# A minibinder against a Duganella ArsR-family regulator

The binder covers a helical face of its target, an ArsR-family transcriptional regulator from Duganella, along with the neighbouring loops and strand. This surface mixes exposed hydrophobic side chains with charged ones. The binder has 66 residues and meets it with two helices and a C-terminal tail.

Target sequence: MKTLTTITTCDEDQFIQYSRRVARLIDQGSELPEESHIMFGDPADLLKLLRADNRALFSAIKDHPGSVSDIAEHLQRQPNAVQRDINELERFGIVAIEKRLIPDHGYVEEVHLTAKRFKLEADLI

Starting binder: SKKKKKRKKIYKFFKQLLKIAKKFLKKGSSPETEKRLKKLKNFLENVIEKIEKGEEPSYNLSKEEV

Predicted complex (target, then binder):
């Protein structure tokens, strides 16, 4: 789990420059940046992230990483709706779903945040 | 082992960059920016492909017009 993930918008030039910077660091034998970035090329995707239901969901996942059923119970929400929201957060890279094989029990899914902190930075204008 | 671990980390990171590049190309840009994005996309795909084949990729991007 990462210490900090920065969520931001970017345009094409910013993305290209960031990608060049990363490639140079790797080519020089440097480690990848510890700080990670989630970039949205479309601000509308950022707005989907900031929906009110997602704030309660972030808190529930932070405090109670576990199955979708467990998280939905804590939120007192329908599991199907929570599953859809978690899938969207996974697509954005904010949440990870880990399948773990437990001997004599089979597969168990754990939903958890990908970072300890998420910092949001966006230019609205 | 350290080399394998670093290569897996690079692989995951470059796959994320490739997804973003594809979204920008689908959206459309000026001809100059589109050319740079296509070169970046090709670079990312080549690195990912070499890692998948177990080959040593080149990470040198800075000398091209990207």
């Amino acid at each position: 789990m990462k210490t900090l993930t920065t969520i931001t918008t970017c345009d094409e030039d910013q993305f290209i420059q960031y990608s060049r910077r990363v490639a140079r660091l790797i080519d020089q034998g440097s480690e990848l940046p510890e700080e990670s970035h989630i970039m949205f090329g479309d601000p509308a995707d950022l707005l989907k992230l900031l929906r009110a239901d997602n704030r309660a969901l972030f808190s529930a996942i932070k405090d109670h990483p576990g199955s979708v059923s467990d998280i939905a119970e804590h939120l007192q929400r329908q599991p199907n709706a929570v599953q859809r929201d978690i899938n969207e957060l996974e697509r954005f890279g904010i949440v990870a779903i880990e399948k773990r094989l437990i001997p004599d029990h089979g597969y168990v899914e754990e939903v958890h945040l990908t970072a300890k902190r998420f910092k949001l930075e966006a230019d609205l204008i | 082992s350290k080399k394998k671990k670093k290569r897996k980390k690079i692989y995951k990171f470059f796959k994320q960059l490739l997804k973003i590049a594809k979204k920008f190309l689908k959206k459309g840009s000026s001809p100059e920016t589109e050319k740079r994005l296509k070169k970046l996309k090709n670079f990312l795909e080549n690195v990912i492909e070499k890692i998948e084949k177990g080959e040593e990729p080149s990470y040198n991007l800075s000398k091209e017009e990207v």

All structures and binding outcomes here are predictions, and none has been checked by experiment. Each mutant is made from, and compared with, the working design, meaning the best binder so far. Mutations are always in the binder, and residues belong to the binder unless marked as the target's.

## The two helices on the target's helical face

Carrying p.Phe13Ala, p.Phe24Arg and p.Arg36Trp, the binder is predicted to bind far worse than the starting design. No reliable pose emerges. Originally, Phe13 rests on target Tyr18, Val22 and Leu32, Phe24 lies between target Phe15, Gly41 and Cys10 to Glu12, and Arg36 pairs with target Asp13. Removing aromatic packing and a salt bridge together could explain the loss.

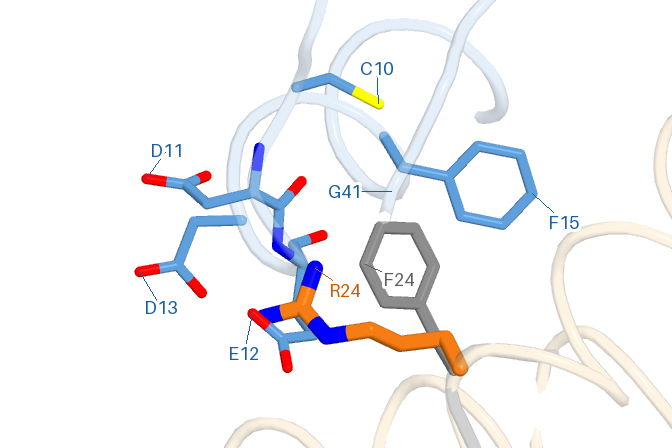
The p.Phe24Arg mutation near target Cys10, Glu12, Phe15 and Gly41, with the mutant laid onto the earlier pose, the old side chain gray, the new one orange and target residues blue. Each close-up shows one of several predicted models, with close polar atoms joined by dashes; the discussion ignores those that don't recur across predictions.

When p.Leu17Thr, p.Ala21Ile and p.Lys27Arg are introduced in helix 1, the modelled complex is much weaker. Thr17 keeps target Phe15 but loses target Tyr18, and Ile21 touches the same Phe15 ring as alanine does. Arg27 gains a salt bridge to target Glu12 and a hydrogen bond to the target Gly41 backbone. However, Leu37 and Leu40 both lose target Phe15, suggesting that disturbed core packing outweighs the polar gains.

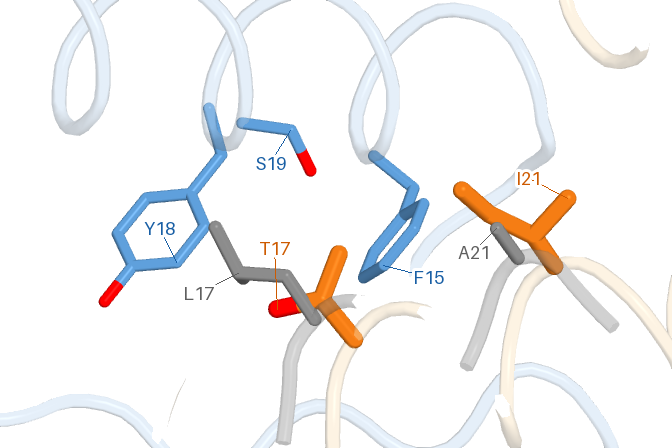
The p.Leu17Thr and p.Ala21Ile mutations beside target Phe15, Tyr18 and Ser19.

The p.Leu37Ile, p.Leu40Met and p.Asn60Gln variant is expected to bind about as strongly as the working design, which stays unchanged. In helix 2, Ile37 gives up target Phe15 and Met40 gives up target Ile16, but each still covers the residue the other leaves. That overlap may explain the tolerance. Position 60 only grazes target Asp27 either way.

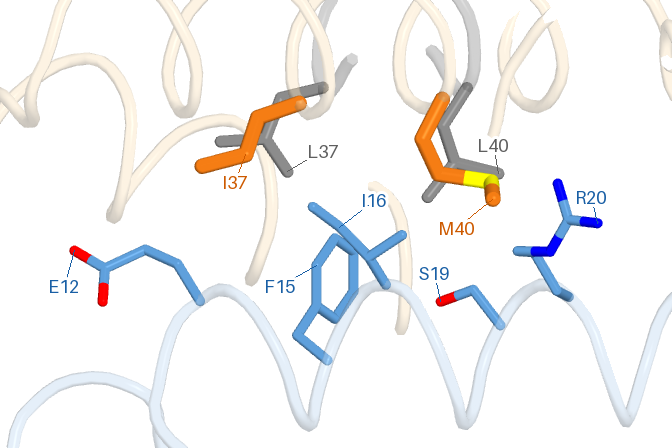
The p.Leu40Met and p.Leu37Ile mutations near target Glu12, Phe15, Ile16 and Ser19.

Carrying p.Leu17Val, p.Phe24Tyr and p.Glu64Asp, the binder is predicted to bind far worse, and it has no dependable pose. Glu64 hardly reaches target Arg20, so suspicion falls on the residues flanking target Phe15. Valine shortens the reach of position 17, while tyrosine adds a hydroxyl that may have no room or partner.

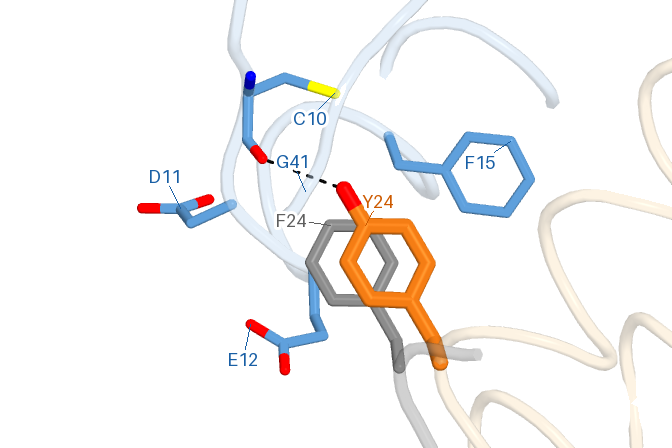
The p.Phe24Tyr mutation near target Cys10, Asp11, Glu12, Phe15 and Gly41.

When p.Lys6His, p.Phe24Met and p.Val66Phe are introduced, predicted binding is essentially no different, and they are not kept. His6 loses the hydrogen bond to the target Gly29 backbone, while Phe66 adds packing on target Arg20. Met24 retains target Cys10, Glu12 and Phe15, so a flexible hydrophobic chain can apparently replace the ring in this combination.

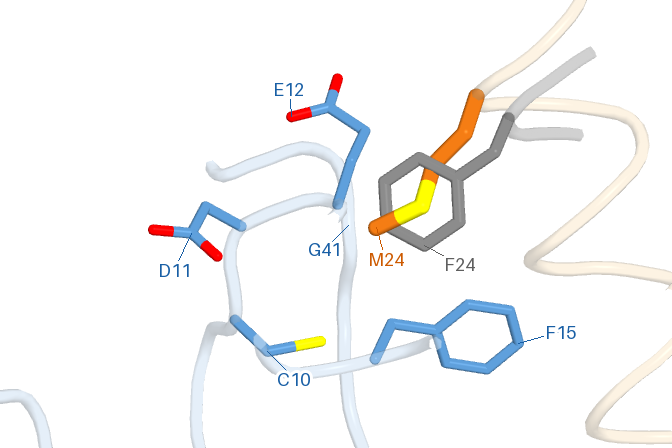
The p.Phe24Met mutation near target Cys10, Glu12, Phe15 and Gly41.

The p.Ile10Val, p.Phe24Tyr and p.Tyr59Pro variant is expected to bind far less strongly, with no trustworthy pose. Ile10 and Tyr59 both cover target Ile26 in the working design, and their replacements are smaller. Tyr24 again accompanies a large loss, although it is isolated in neither mutant.

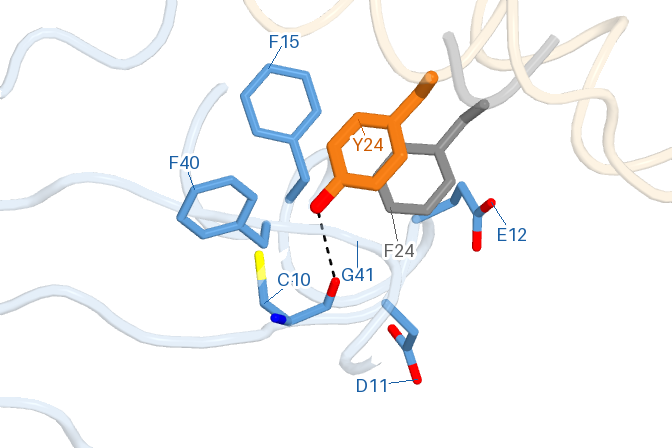
The p.Phe24Tyr mutation beside target Glu12, Phe15, Phe40 and Gly41.

## The middle of helix 1 and the tail

Carrying p.Ile20Met alone, the binder is predicted to bind like the working design, which is retained. Methionine touches target Phe15 and Met39 just as isoleucine does, so its extra length finds no new partner.

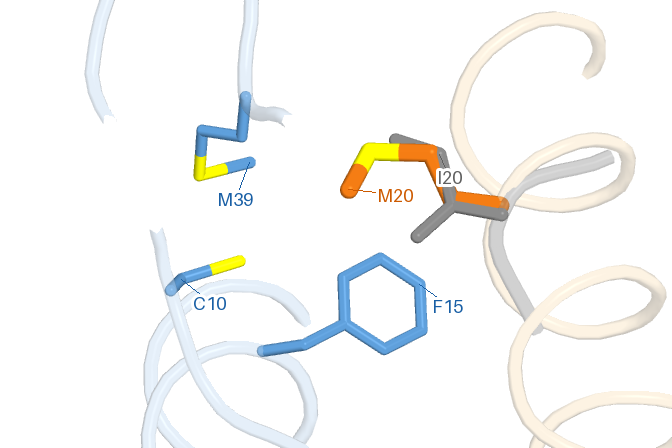
The p.Ile20Met mutation near target Cys10, Phe15 and Met39.

When p.Lys19Tyr, p.Lys23Arg and p.Ser58Ile are introduced, the modelled complex is tighter, and this mutant becomes the working design. Lys19 has no lasting contact, whereas Tyr19 lies against target Arg91 and Phe92. Arg23 preserves the salt bridge to target Asp45 and also reaches target Phe92, while Gln16 now meets target Gly93. Position 58 stays out of contact. The gain probably comes from covering this additional patch, where aromatic rings and flat guanidinium groups suit each other.

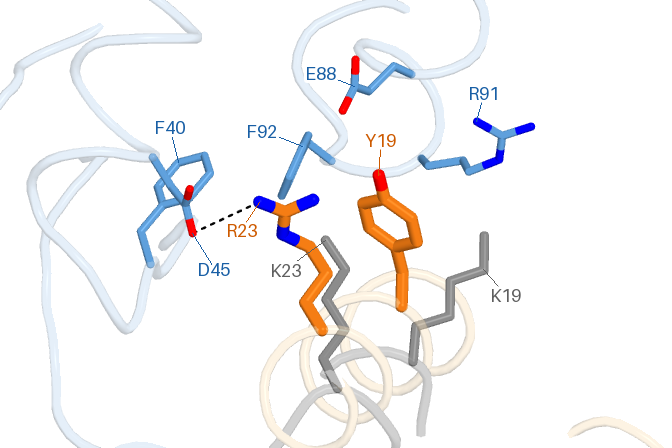
The p.Lys23Arg and p.Lys19Tyr mutations near target Asp45, Arg91 and Phe92.

The p.Leu61Phe variant is expected to bind about as strongly as the new working design and is not adopted. Either side chain in this tail position rests on target Arg20, and the ring adds no partner.

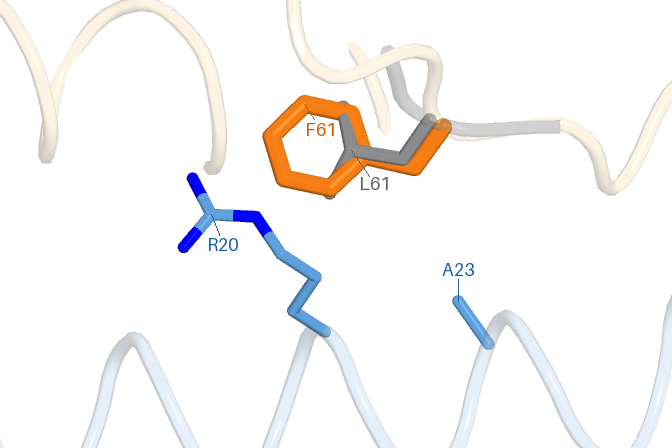
The p.Leu61Phe mutation beside target Arg20 and Ala23.

Carrying p.Ile20Met on this newer background, the binder is predicted to bind better, and the mutation joins the working design. Here Ile20 touches only target Phe15, while Met20 extends to target Ile38 and Met39. Phe24 also picks up target Met39 and Phe40, and Lys27 pairs with target Glu12. The same mutation is neutral on the starting design, so its value appears to depend on how the neighbouring residues seat the helix.

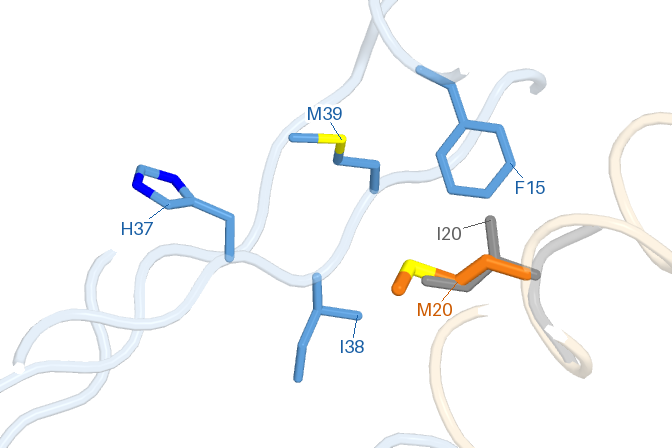
The p.Ile20Met mutation near target Phe15, His37, Ile38 and Met39.

When p.Phe14Leu, p.Ala21Tyr and p.Asn60His are introduced, the modelled complex is much weaker. The mutated positions keep their partners: target Ile26, Phe15 and, faintly, Asp27, respectively. Elsewhere, Lys27 loses target Glu12 and Gly41. The contacts explain the size of the drop poorly, though a bulky residue at 21 may displace the helix, which would also fit the Ile21 mutant.

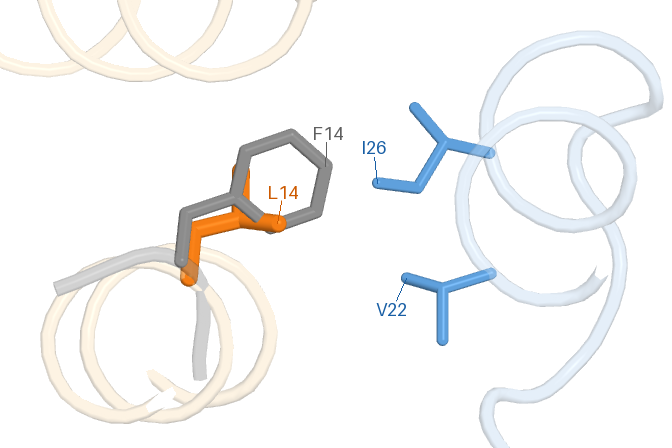
The p.Phe14Leu mutation beside target Val22 and Ile26.

The p.Leu61Phe variant, now made with Met20 present, is again expected to bind about as strongly as the working design. Target Arg20 remains the only partner of position 61, and leucine stays.

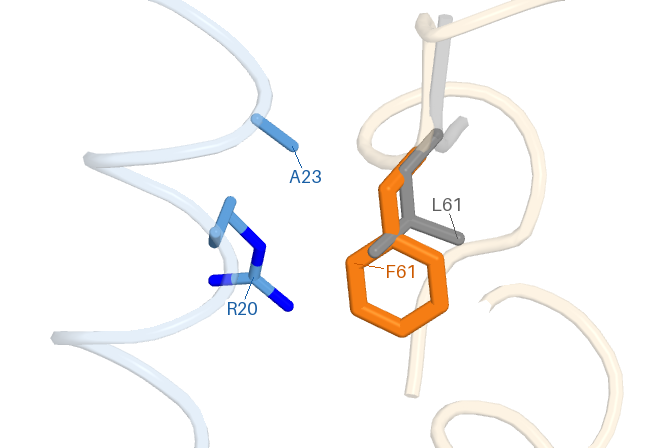
The p.Leu61Phe mutation near target Arg20 and Ala23.

Carrying p.Tyr19Val, p.Phe43Met and p.Asn60His, the binder is predicted to bind worse. Val19 loses target Phe92 and scarcely reaches target Arg91, while Met43 in helix 2 lets go of target Ala23. Arg23 trades its salt bridge with target Asp45 for contacts with target Met39 and Phe40. A new backbone hydrogen bond between His60 and target Asp27 apparently does not compensate.

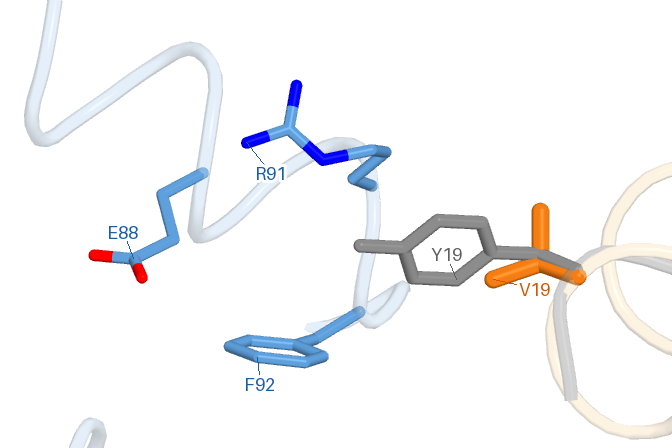
The p.Tyr19Val mutation near target Glu88, Arg91 and Phe92.

When p.Tyr19Ser, p.Met20Ile and p.Tyr59Ile are introduced, predicted binding is far weaker. Ser19 is too short to cover target Arg91 and Phe92, Ile20 loses target Ile38, and Ile59 keeps target Ile26 but loses target Asp27. The contacts that Phe24 and Lys27 gain alongside Met20 also disappear, consistent with methionine helping to position its neighbours.

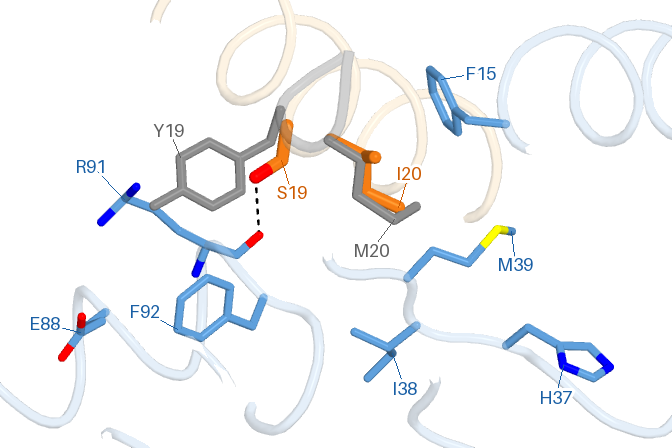
The p.Met20Ile and p.Tyr19Ser mutations near target Phe15, Ile38, Met39, Arg91 and Phe92.

## Helix 2 and the flanks of the interface

The p.Ser29Asp, p.Arg36Gly and p.Leu37His variant is expected to bind far less strongly and yields no credible pose. Asp29 puts a negative charge in the loop beside target Glu12. Gly36 cannot pair with target Asp13 and may loosen helix 2. His37 brings polarity to a position against target Ile16 that otherwise accepts leucine or isoleucine. Any of these could contribute.

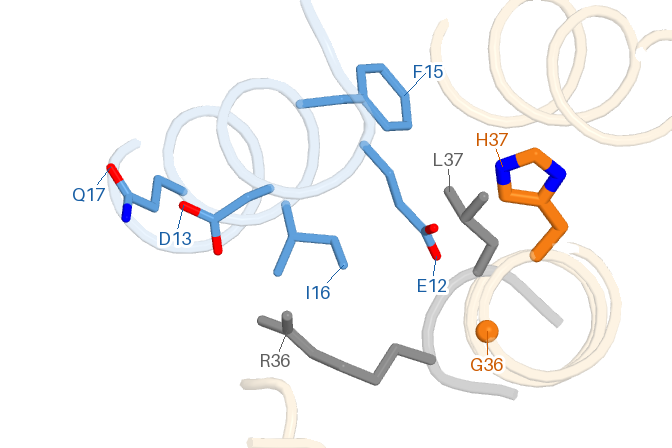
The p.Leu37His and p.Arg36Gly mutations near target Glu12, Asp13, Phe15 and Ile16.

Carrying p.Gln16His, p.Phe24Ile and p.Val47Ile, the binder is predicted to bind far worse. His16 keeps target Phe92 and Gly93 and adds a hydrogen bond to the target Glu90 backbone, while position 47 remains out of contact. Ile24 holds target Glu12 and Phe15 but loses target Met39, Phe40 and Gly41. Given the tolerated methionine, this site may need a longer, less branched hydrophobic chain than isoleucine.

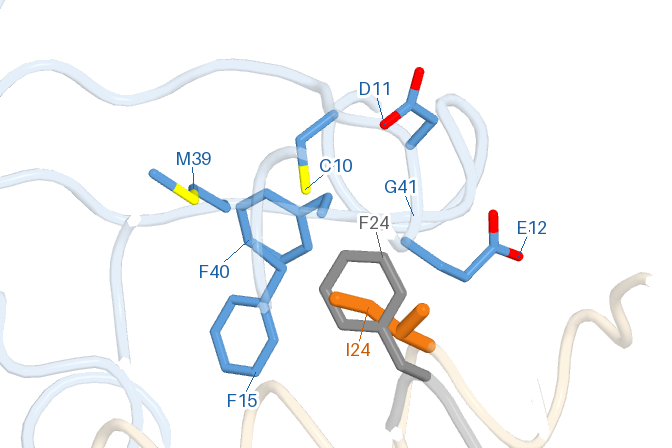
The p.Phe24Ile mutation near target Glu12, Phe15, Met39, Phe40 and Gly41.

When p.Gln16Asn, p.Leu61Phe and p.Lys63Glu are introduced, the modelled complex is tighter, and all three enter the working design. Asn16 gives up target Gly93 but hydrogen-bonds to the backbone of target Glu90 and Arg91, and Met20 now reaches target Phe92. In the tail, Glu63 replaces a like charge near target Arg20 with a salt bridge. Phe61 still rests on that arginine and is neutral alone, so Asn16 and Glu63 are the likelier contributors.

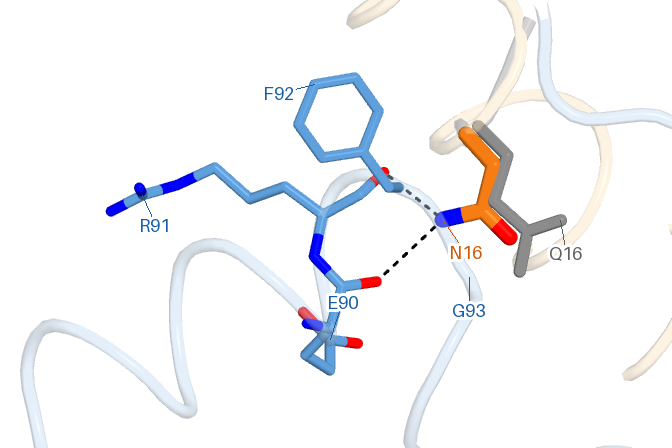
The p.Gln16Asn mutation beside target Glu90, Arg91, Phe92 and Gly93.

The p.Lys9Tyr, p.Tyr19Ile and p.Lys27Ser variant is expected to bind far less strongly. Tyr9 settles onto target Leu32, but Ile19 only brushes target Arg91, and Asn16 and Met20 lose target Phe92. Ser27 abandons the salt bridge to target Glu12 and the contacts with target Gly41 and Asp42. Like valine and serine at 19, isoleucine seems unable to substitute for the ring.

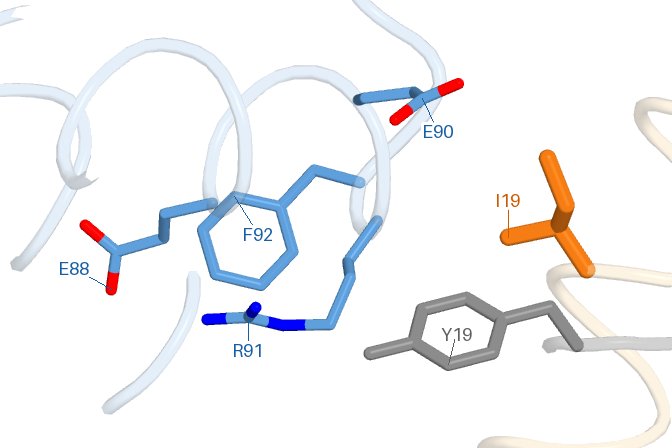
The p.Tyr19Ile mutation near target Glu88, Glu90, Arg91 and Phe92.

Carrying p.Asn16Lys, p.Phe24Gln and p.Lys27Val, the binder is predicted to bind far worse, with no reliable pose. Lys16 replaces a short hydrogen-bonding amide with a positive charge near target Arg91, Gln24 puts a polar group against target Phe15, and Val27 cannot pair with target Glu12. Their separate effects are unresolved.

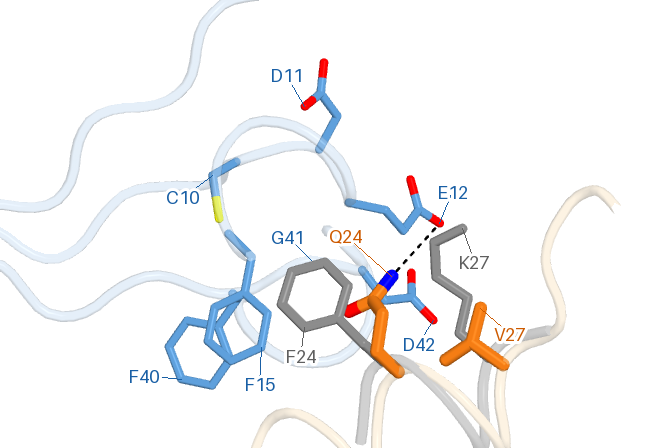
The p.Phe24Gln and p.Lys27Val mutations near target Glu12, Phe15, Gly41 and Asp42.

## What the target wants from a binder

The best design carries p.Gln16Asn, p.Lys19Tyr, p.Ile20Met, p.Lys23Arg, p.Ser58Ile, p.Leu61Phe and p.Lys63Glu. It is predicted to bind far better than the starting binder, with a confidently modelled interface.

Final binder: SKKKKKRKKIYKFFKNLLYMAKRFLKKGSSPETEKRLKKLKNFLENVIEKIEKGEEPIYNFSEEEV

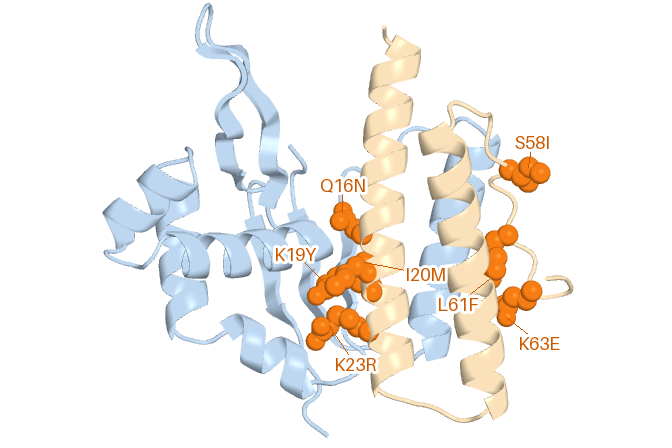
The whole final complex, with the target pale blue, the binder pale orange and the side chains that differ from the start shown as orange spheres.

The predictions favor a hydrophobic core around target Phe15, Ile16 and Tyr18, built from Leu17, Met20, a small Ala21, Phe24 and aliphatic residues at 37 and 40. Phe13, Ile10, Phe14 and Tyr59 extend this cover to target Val22 and Ile26. At target Arg91 and Phe92, they favor aromatic Tyr19 together with Arg23 and the short amide of Asn16. Complementary charges line the rim: Arg23 with target Asp45, Lys27 with target Glu12, Arg36 with target Asp13, and Glu63 with target Arg20.

The changes to avoid are polar or beta-branched residues at 24, smaller ones at 17, bulk at 21, loss of the ring at 19, and removal of the positive charge at 27 or 36. These warnings come from combined mutations and are therefore inferences. Among single mutations, only Met20 improves predicted binding, and only on the background containing Tyr19, Arg23 and Ile58.